Q: The target is archaeal translation initiation factor 1A: MSRGNSRGPQTHEVRRVRSPRKGEIPGVVEQIMGHGKLKVRCADGKIRLCRIPGKMKKRIWIREGDVVLIKPWAFQSDEKADVIWRYTRTESNYLERRGFLKL

The starting binder is a nanobody: QVQLVESGGGLVQPGGSLRLSCAASGFTFDDYVMNWVRQPPGKGLEWVSGISWDSYITTYADSVEGRFTIIRDNDKKMVYLQMTSLKTEDTAVYYCARELEPGVMTFNVDLGVEGQGTQVTVSS

Predicted starting complex, target first:
Amino acid sequence: MSRGNSRGPQTHEVRRVRSPRKGEIPGVVEQIMGHGKLKVRCADGKIRLCRIPGKMKKRIWIREGDVVLIKPWAFQSDEKADVIWRYTRTESNYLERRGFLKL
Amino acid sequence: QVQLVESGGGLVQPGGSLRLSCAASGFTFDDYVMNWVRQPPGKGLEWVSGISWDSYITTYADSVEGRFTIIRDNDKKMVYLQMTSLKTEDTAVYYCARELEPGVMTFNVDLGVEGQGTQVTVSS
């Protein structure tokens, strides 16, 4: 039983979050580098310089500590990636409360 | 067609351990988040745990966090639930379940529970 938040499963409390697909890795933003670049500590133990693609509209505000999904580049895949998803604070808090997010 | 076959249940004393297994077939296993759900005697289904395709994200109900570990083996198309420090409250039929959509993780029981399940009984 949850402690003061939503009580067990009710039809109106169903939550869905994006899960990593093949080629996608979760990570935590360690540092904002400017010019659309982020330093991300990835779940595979690597730190990558990640680009925010220009197609991510409306200058999504990514902050240090945000949880993202990244897709490593074909070249320099251990060092470089694109950001493909940013979890909201609500989503990332929910994942942490519900279990282990290995980062 | 989707098949999920659970095994590994049994009778165990409080504080004991069991490992449940789930063999999956009939779908692209690696595309889906996999879950364990359980049904205690005389009660409805309860979500227990979930695991992303790559195991980087694992999730647990508050009641089992710290005691249960979900594991998957994509080569063998298996999901496991390693249970430790078992309590009488853990007595239930345990089912493995696939998420309804690829690339989605939920935390509920509106899943395709198709198997017969495996009985876990924790009793003195």
């Amino acid at each position: 039983m949850s402690r003061g938040n939503s009580r067990g499963p009710q039809t109106h409390e169903v939550r869905r979050v994006r899960s990593p697909r093949k080629g996608e890795i979760p990570g935590v933003v360690e540092q904002i580098m400017g010019h659309g670049k982020l330093k991300v500590r990835c779940a595979d133990g690597k730190i990558r310089l990640c680009r925010i693609p220009g197609k991510m509209k409306k200058r999504i505000w990514i902050r240090e500590g945000d949880v993202v999904l990244i897709k490593p580049w074909a070249f320099q895949s251990d060092e470089k990636a694109d950001v493909i998803w940013r979890y909201t604070r609500t989503e990332s808090n929910y994942l942490e409360r519900r279990g282990f997010l290995k980062l | 067609q989707v098949q999920l076959v659970e095994s590994g249940g049994g009778l165990v004393q409080p504080g004991g351990s069991l490992r449940l297994s789930c063999a999956a077939s009939g779908f692209t296993f690696d595309d889906y988040v996999m879950n364990w759900v359980r049904q205690p005697p005389g009660k409805g289904l309860e979500w227990v745990s979930g695991i992303s395709w790559d195991s980087y994200i694992t999730t647990y109900a508050d009641s089992v966090e710290g005691r249960f570990t979900i594991i998957r083996d994509n080569d063998k198309k298996m999901v496991y639930l390693q249970m430790t420090s078992l309590k009488t409250e853990d007595t239930a039929v345990y089912y493995c379940a696939r998420e309804l959509e690829p690339g989605v993780m939920t935390f509920n029981v509106d899943l395709g529970v198709e198997g017969q399940g495996t009985q876990v009984t924790v009793s003195s």

How does it sit on the target?

A: It has no reliable modelled position, so its contacts can't be assigned. All structures and binding outcomes here are predictions, with no laboratory measurements behind them. Residues are numbered sequentially along each chain, not by an antibody scheme. Each trial is compared with the working design, the best variant so far.

Q: Does the swap F107V raise binding?

A: It doesn't; it lowers predicted binding. Valine replaces a large aromatic ring in the binder's third binding loop, CDR3, and may offer too little nonpolar surface. Neither version can be placed reliably, so that is only an inference.

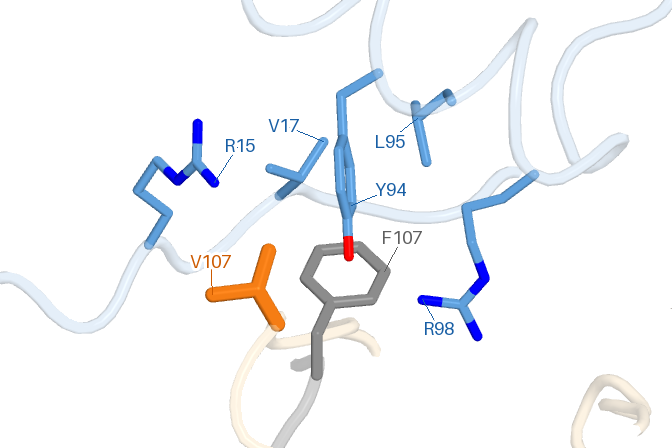
F107V is shown with the old side chain gray, the new one orange, and target Arg15, Val17, Tyr94, Leu95 and Arg98 blue. The close-ups each come from a single predicted structure, whose polar contacts are dashed; the text goes by what most predictions agree on, which may be fewer bonds.

Q: Is T59S/V104T deleterious to binding?

A: Yes, it is predicted to be. The binder loses a methyl group at position 59, just past CDR2, and gains a hydroxyl at 104 in CDR3. There are no trustworthy contacts to explain the drop, and neither swap can be singled out.

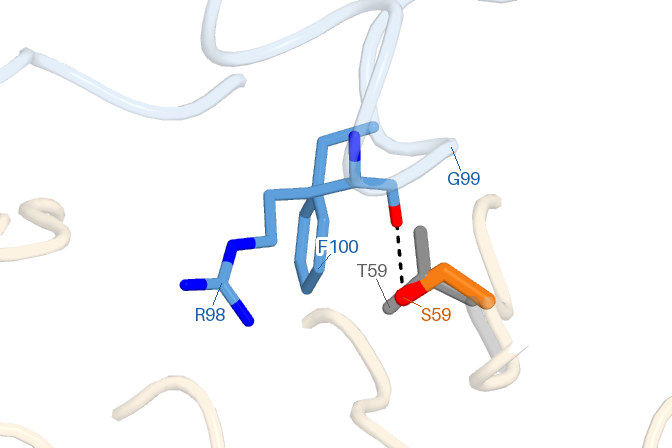
T59S appears with target Arg98, Gly99 and Phe100, the old binder laid onto the new pose.

Q: Imagine the working design with only I57Y/V104Y changed. How would its affinity compare?

A: Its computed affinity is lower. Two branched aliphatic side chains, in CDR2 and CDR3, become bulky aromatics with polar tips. Either might fit poorly, but the placement is too uncertain to tell.

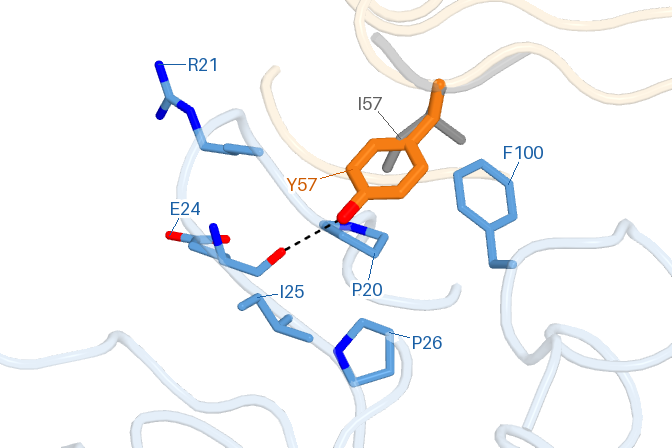
I57Y appears with target Pro20, Ile25, Pro26 and Phe100, the old binder laid onto the new pose.

Q: I57L: good idea or bad idea for binding?

A: Bad idea; predicted binding drops. Leucine keeps the size and nonpolar character of isoleucine but moves the branch point. Shape may therefore matter here, though no dependable contacts confirm it.

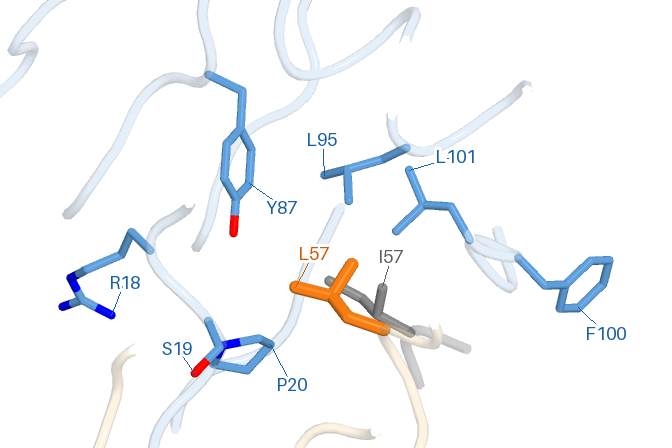
I57L is drawn with target Pro20, Tyr87, Leu95, Phe100 and Leu101.

Q: Say whether I57F/E101Y raises binding.

A: It doesn't; modelled binding falls, and the start remains the working design. The pair enlarges binder position 57 and removes a negative charge from CDR3. Losing an acid could hurt against this arginine-rich target, but the pose is unresolved and the two effects can't be separated.

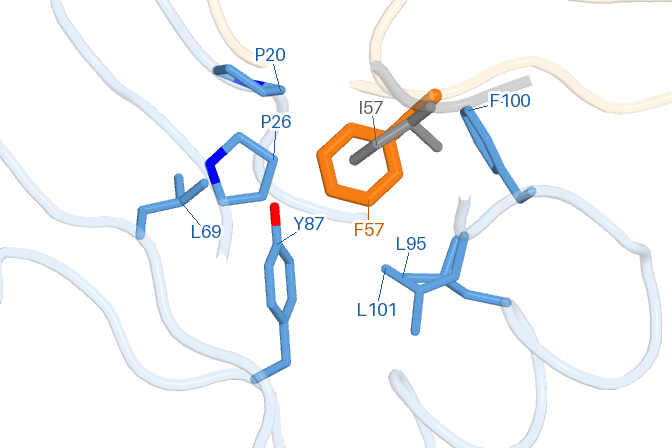
I57F is drawn with target Pro20, Pro26, Tyr87, Leu95 and Phe100.

Q: Does T58I harm binding?

A: No, it is predicted to help, and it enters the working design. The binder now takes a well-defined pose, with Ile58, at the end of CDR2, forming a backbone-to-backbone hydrogen bond with target Phe100. Threonine has the same backbone groups, so the nonpolar side chain presumably helps indirectly, perhaps by steadying this stretch.

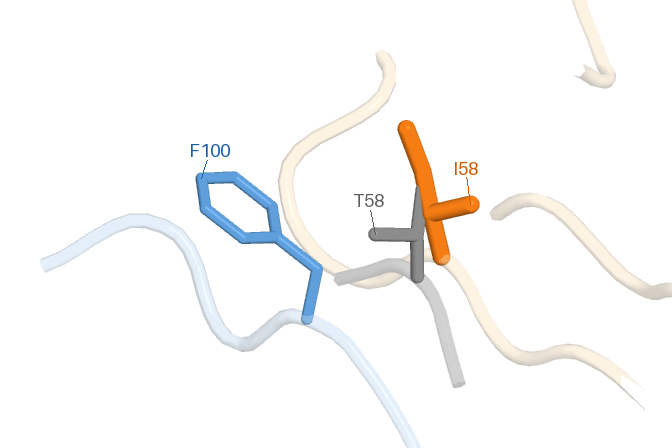
T58I is shown with target Phe100.

Q: How would a version differing only by V33A compare?

A: It has higher predicted affinity, and the swap is kept. Binder Val33, in CDR1, only grazes target Ser19, and alanine makes no lasting contact. Elsewhere, binder Asp31 gains a salt bridge to target Lys22, while binder Trp53 and Asp54 engage target Pro20, by a hydrogen bond to its backbone and by packing, respectively. Binder Tyr56 leaves target Ile25. The smaller residue may let the neighbouring loops settle differently.

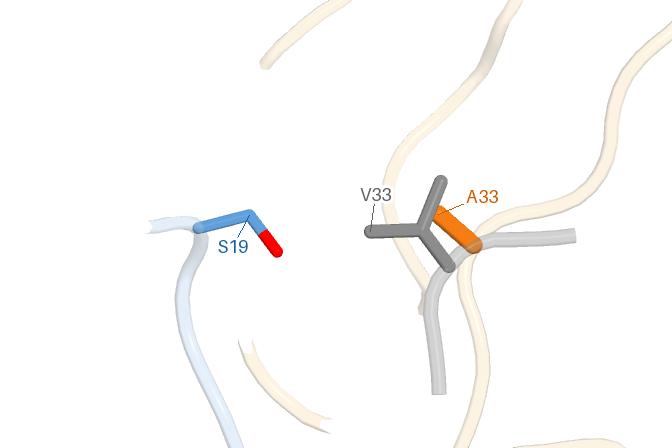
V33A is shown with target Ser19.

Q: Is M105T a good move or a bad one?

A: A bad one; predicted binding drops sharply. Binder Met105, in CDR3, pairs its backbone with target Val17 and rests against target Ser19. With threonine, the complex loses its defined pose. A short side chain branching next to the backbone may be a poor substitute for long, flexible methionine.

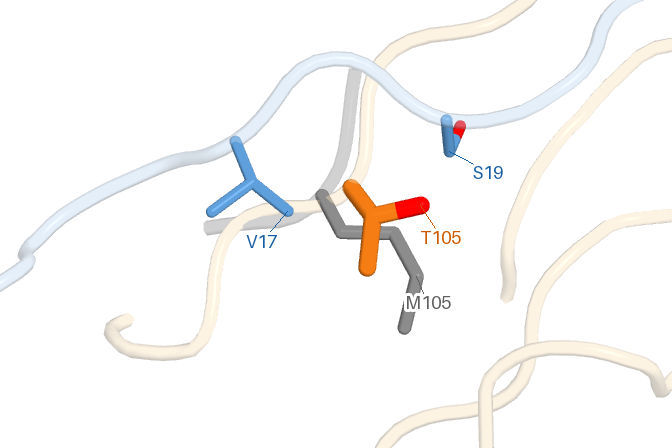
M105T appears with target Val17 and Ser19, the variant laid onto the earlier design's pose.

Q: Does F107E strengthen binding?

A: No, computed binding weakens. Binder Phe107 nestles against target Val14, Arg15, Arg16, Val17 and Tyr94. Glutamate retains the backbone hydrogen bond to Arg15 and the packing against Arg15 and Tyr94, and adds a hydrogen bond to Tyr94 and a salt bridge to target Arg98. These polar gains apparently don't repay the loss of the ring's broader packing.

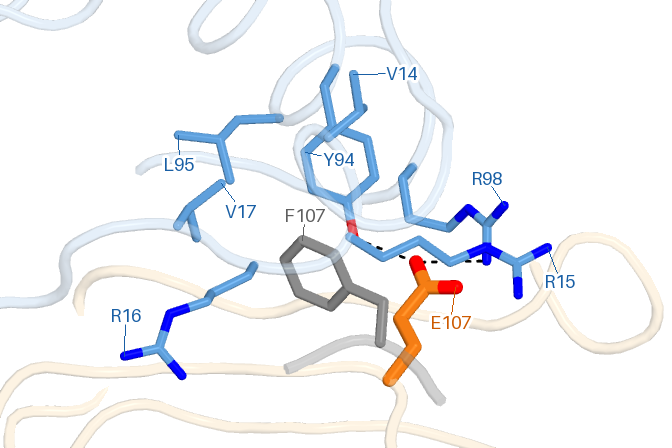
F107E is drawn with target Val14 through Val17, Tyr94 and Arg98.

Q: Is D30S/M105T deleterious?

A: Yes, severely so in the prediction, and no reliable pose remains. In the working design, CDR1's Asp30 lies against target Lys22 and forms a salt bridge with it, which neutral serine cannot do. However, M105T alone already causes a large drop, so this trial doesn't reveal what Asp30 is worth.

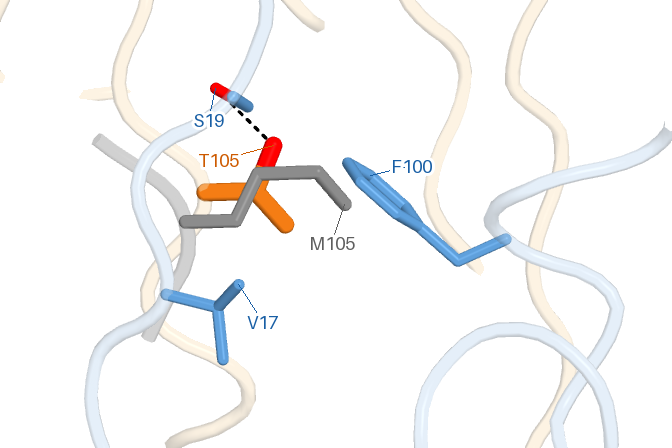
M105T is drawn with target Val17, Ser19 and Phe100.

Q: Suppose only G103E changes. Where does affinity land?

A: Far below the working design's, as modelled. Binder Gly103 makes a main-chain hydrogen bond with target Ser19, whereas the glutamate variant can't be placed with confidence. Glycine probably provides the close approach or backbone angles this pairing needs.

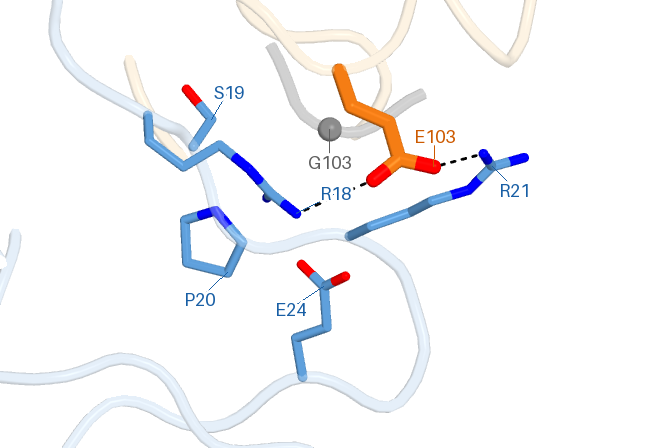
G103E is shown with target Arg18, Ser19, Pro20, Arg21 and Glu24.

Q: D54N/Y56F: good or bad for binding?

A: Neither, really. Predicted binding holds about steady, so the working design stays. In CDR2, Asn54 keeps aspartate's contact with target Pro20 and adds a hydrogen bond to the backbone of target Glu24. Like tyrosine, binder Phe56 touches target Pro26 and Ala43; it adds target Ile25 and Asp44 but loses a backbone bond to target Lys102. The gains and losses may cancel.

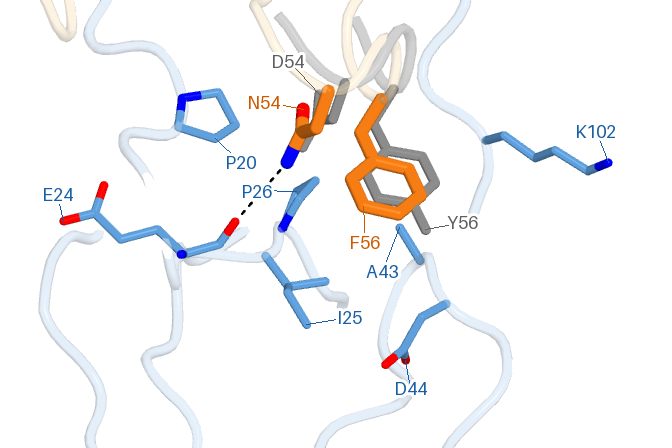
D54N/Y56F is shown with target Pro20, Glu24, Ile25, Pro26, Ala43, Asp44 and Lys102.

Q: Say whether F107Y improves binding.

A: It doesn't; predicted binding falls steeply. Tyrosine adds just a hydroxyl to the ring lying against target Val14 through Val17 and Tyr94, yet the pose becomes uncertain. That hydroxyl may be crowded or buried without a partner. Since valine and glutamate also lose, the site seems to prefer a large, wholly nonpolar side chain.

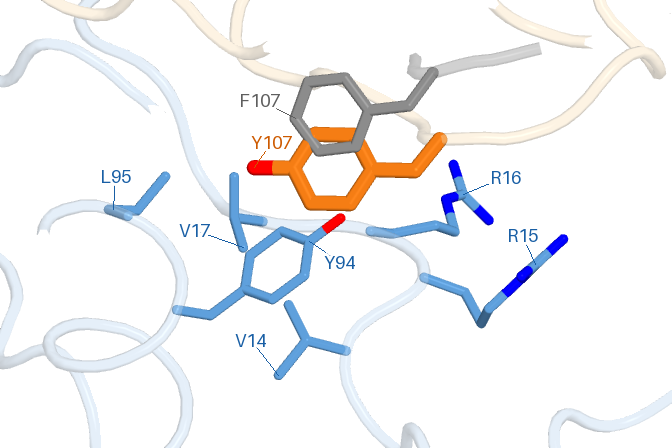
F107Y is drawn with target Val14 through Val17, Tyr94 and Leu95.

Q: Would M105I hurt binding?

A: Yes, the computed loss is large. The variant has no dependable pose, so methionine's contacts with target Val17 and Ser19 can no longer be traced. Being hydrophobic is evidently not enough. Isoleucine and threonine both branch at the beta carbon, which suggests a problem of shape or reach.

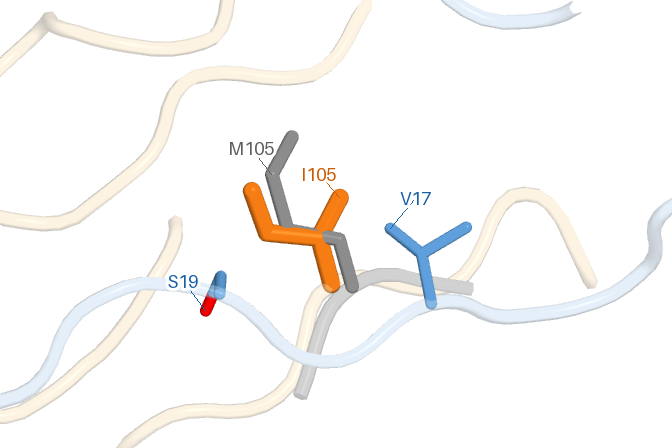
M105I appears with target Val17 and Ser19, the variant laid onto the earlier design's pose.

Q: Picture the working design with W53V. How does its affinity compare?

A: Predicted affinity is higher, and the swap carries forward. Binder Trp53, in CDR2, spreads over target Pro20, Arg21 and Lys22, hydrogen-bonding to the backbone of the first two. Valine touches only Arg21. Binder Tyr56 regains target Ile25, but target Lys22 loses its packing with binder Asp30 and its salt bridge to Asp31, and binder Asp54 leaves Pro20. These contacts, mostly losses, don't explain the gain.

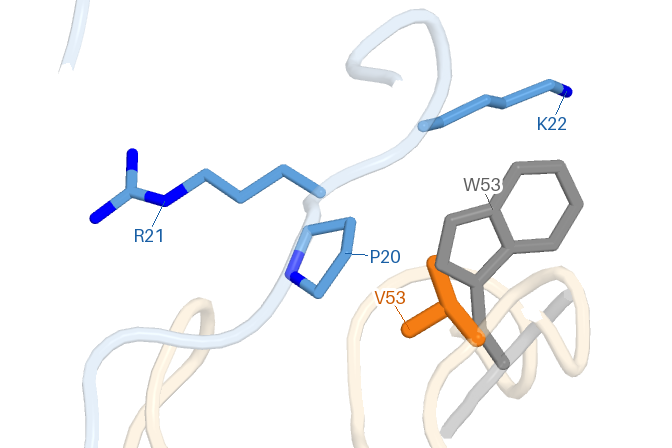
W53V is shown with target Pro20, Arg21 and Lys22.

Q: What about I58L/N108Q, good idea or bad?

A: Good idea; modelled affinity rises, and both swaps stay. Binder Leu58 preserves the backbone bond to target Phe100. In CDR3, the longer Gln108 lies against target Arg15, which asparagine only brushes. Binder Ile57 and Thr59 now meet Phe100, and binder Tyr60 gains a backbone hydrogen bond with target Arg98. In exchange, Ile57 leaves target Leu95 and Leu101, and binder Tyr56 loses its bond to target Lys102. Neither swap can take sole credit.

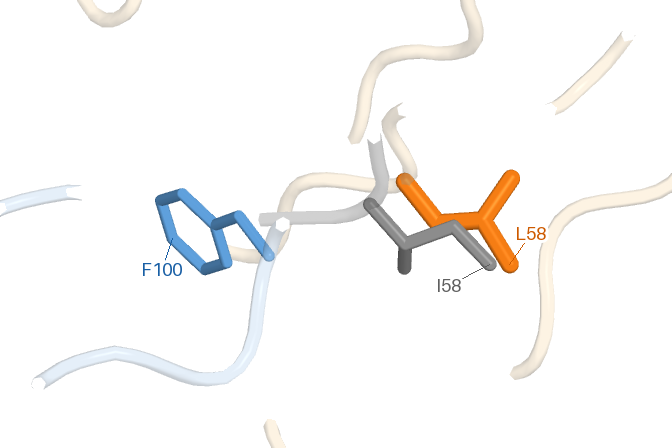
I58L is shown with target Phe100.

Q: Does L58T raise binding?

A: No, it lowers it in the prediction, so leucine stays. The backbone bond to target Phe100 survives, but binder Ile57 shifts from Phe100 to target Leu101, and binder Glu65 loses a salt bridge with target Arg98. As with T58I, a larger nonpolar residue here seems to help position its neighbours.

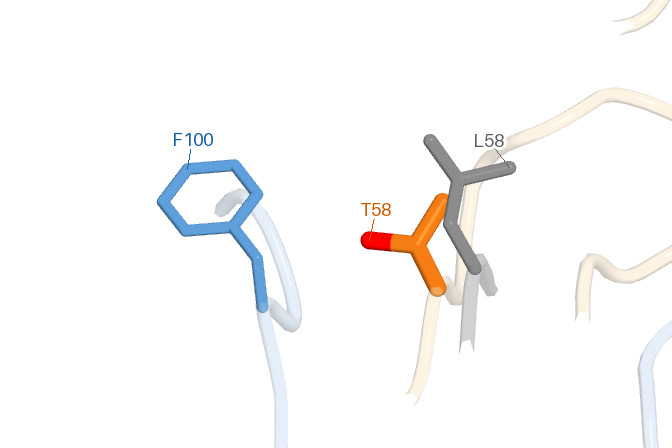
L58T is shown with target Phe100.

Q: Is T59S on its own deleterious?

A: No, it is predicted to be advantageous, and it is kept. Both threonine and serine lie against target Phe100, so the contacts don't show why. The earlier loss with T59S/V104T could reflect either V104T or the different background.

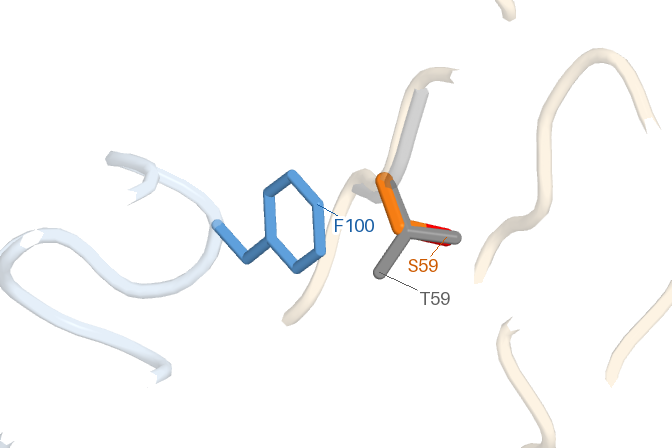
T59S is shown with target Phe100.

Q: Which design ranks highest overall?

A: The one carrying V33A/W53V/T58L/T59S/N108Q, which has a confidently modelled interface and is predicted to bind far better than the start: QVQLVESGGGLVQPGGSLRLSCAASGFTFDDYAMNWVRQPPGKGLEWVSGISVDSYILSYADSVEGRFTIIRDNDKKMVYLQMTSLKTEDTAVYYCARELEPGVMTFQVDLGVEGQGTQVTVSS

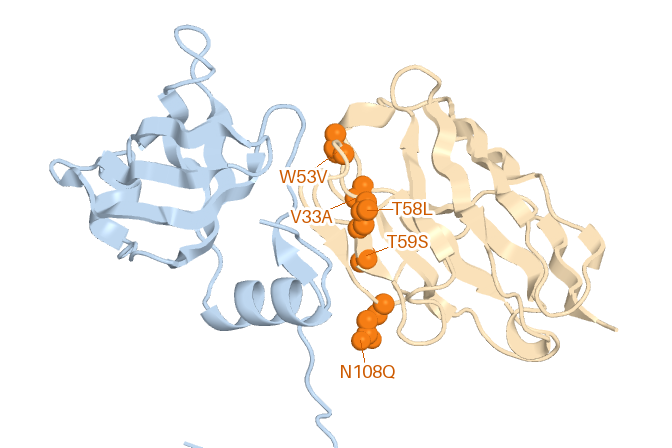
The whole final complex shows the target pale blue and the binder pale orange, with side chains that differ from the start as orange spheres.

Q: What does this target want from a binder?

A: The predictions favor backbone pairing along two stretches. In CDR3, binder Gly103, Met105 and Phe107 pair with target Ser19, Val17 and Arg15, respectively. The preferred residues are glycine at 103, unbranched methionine at 105 and a plain aromatic ring at 107, which also reaches target Tyr94, Leu95 and Phe100.

Around CDR2, binder position 58 pairs with target Phe100 and does better with leucine or isoleucine than with threonine. Binder Ile57 and the small Ser59 flank it against that same ring, while aromatic Tyr56 covers target Pro20, Ile25, Pro26 and Ala43. Compact side chains are favored at binder positions 33 and 53.

Binder acids also meet the target's positive charges: Asp30 with Lys22, Asp62 and Glu65 with Arg98, and Glu101 with Arg16, though no trial isolates their worth. Extra charge appears to be no substitute for fit. The predictions argue against glutamate at 103 or 107, beta-branching at 105, leucine at 57, and shrinking or hydroxylating the side chain at 107.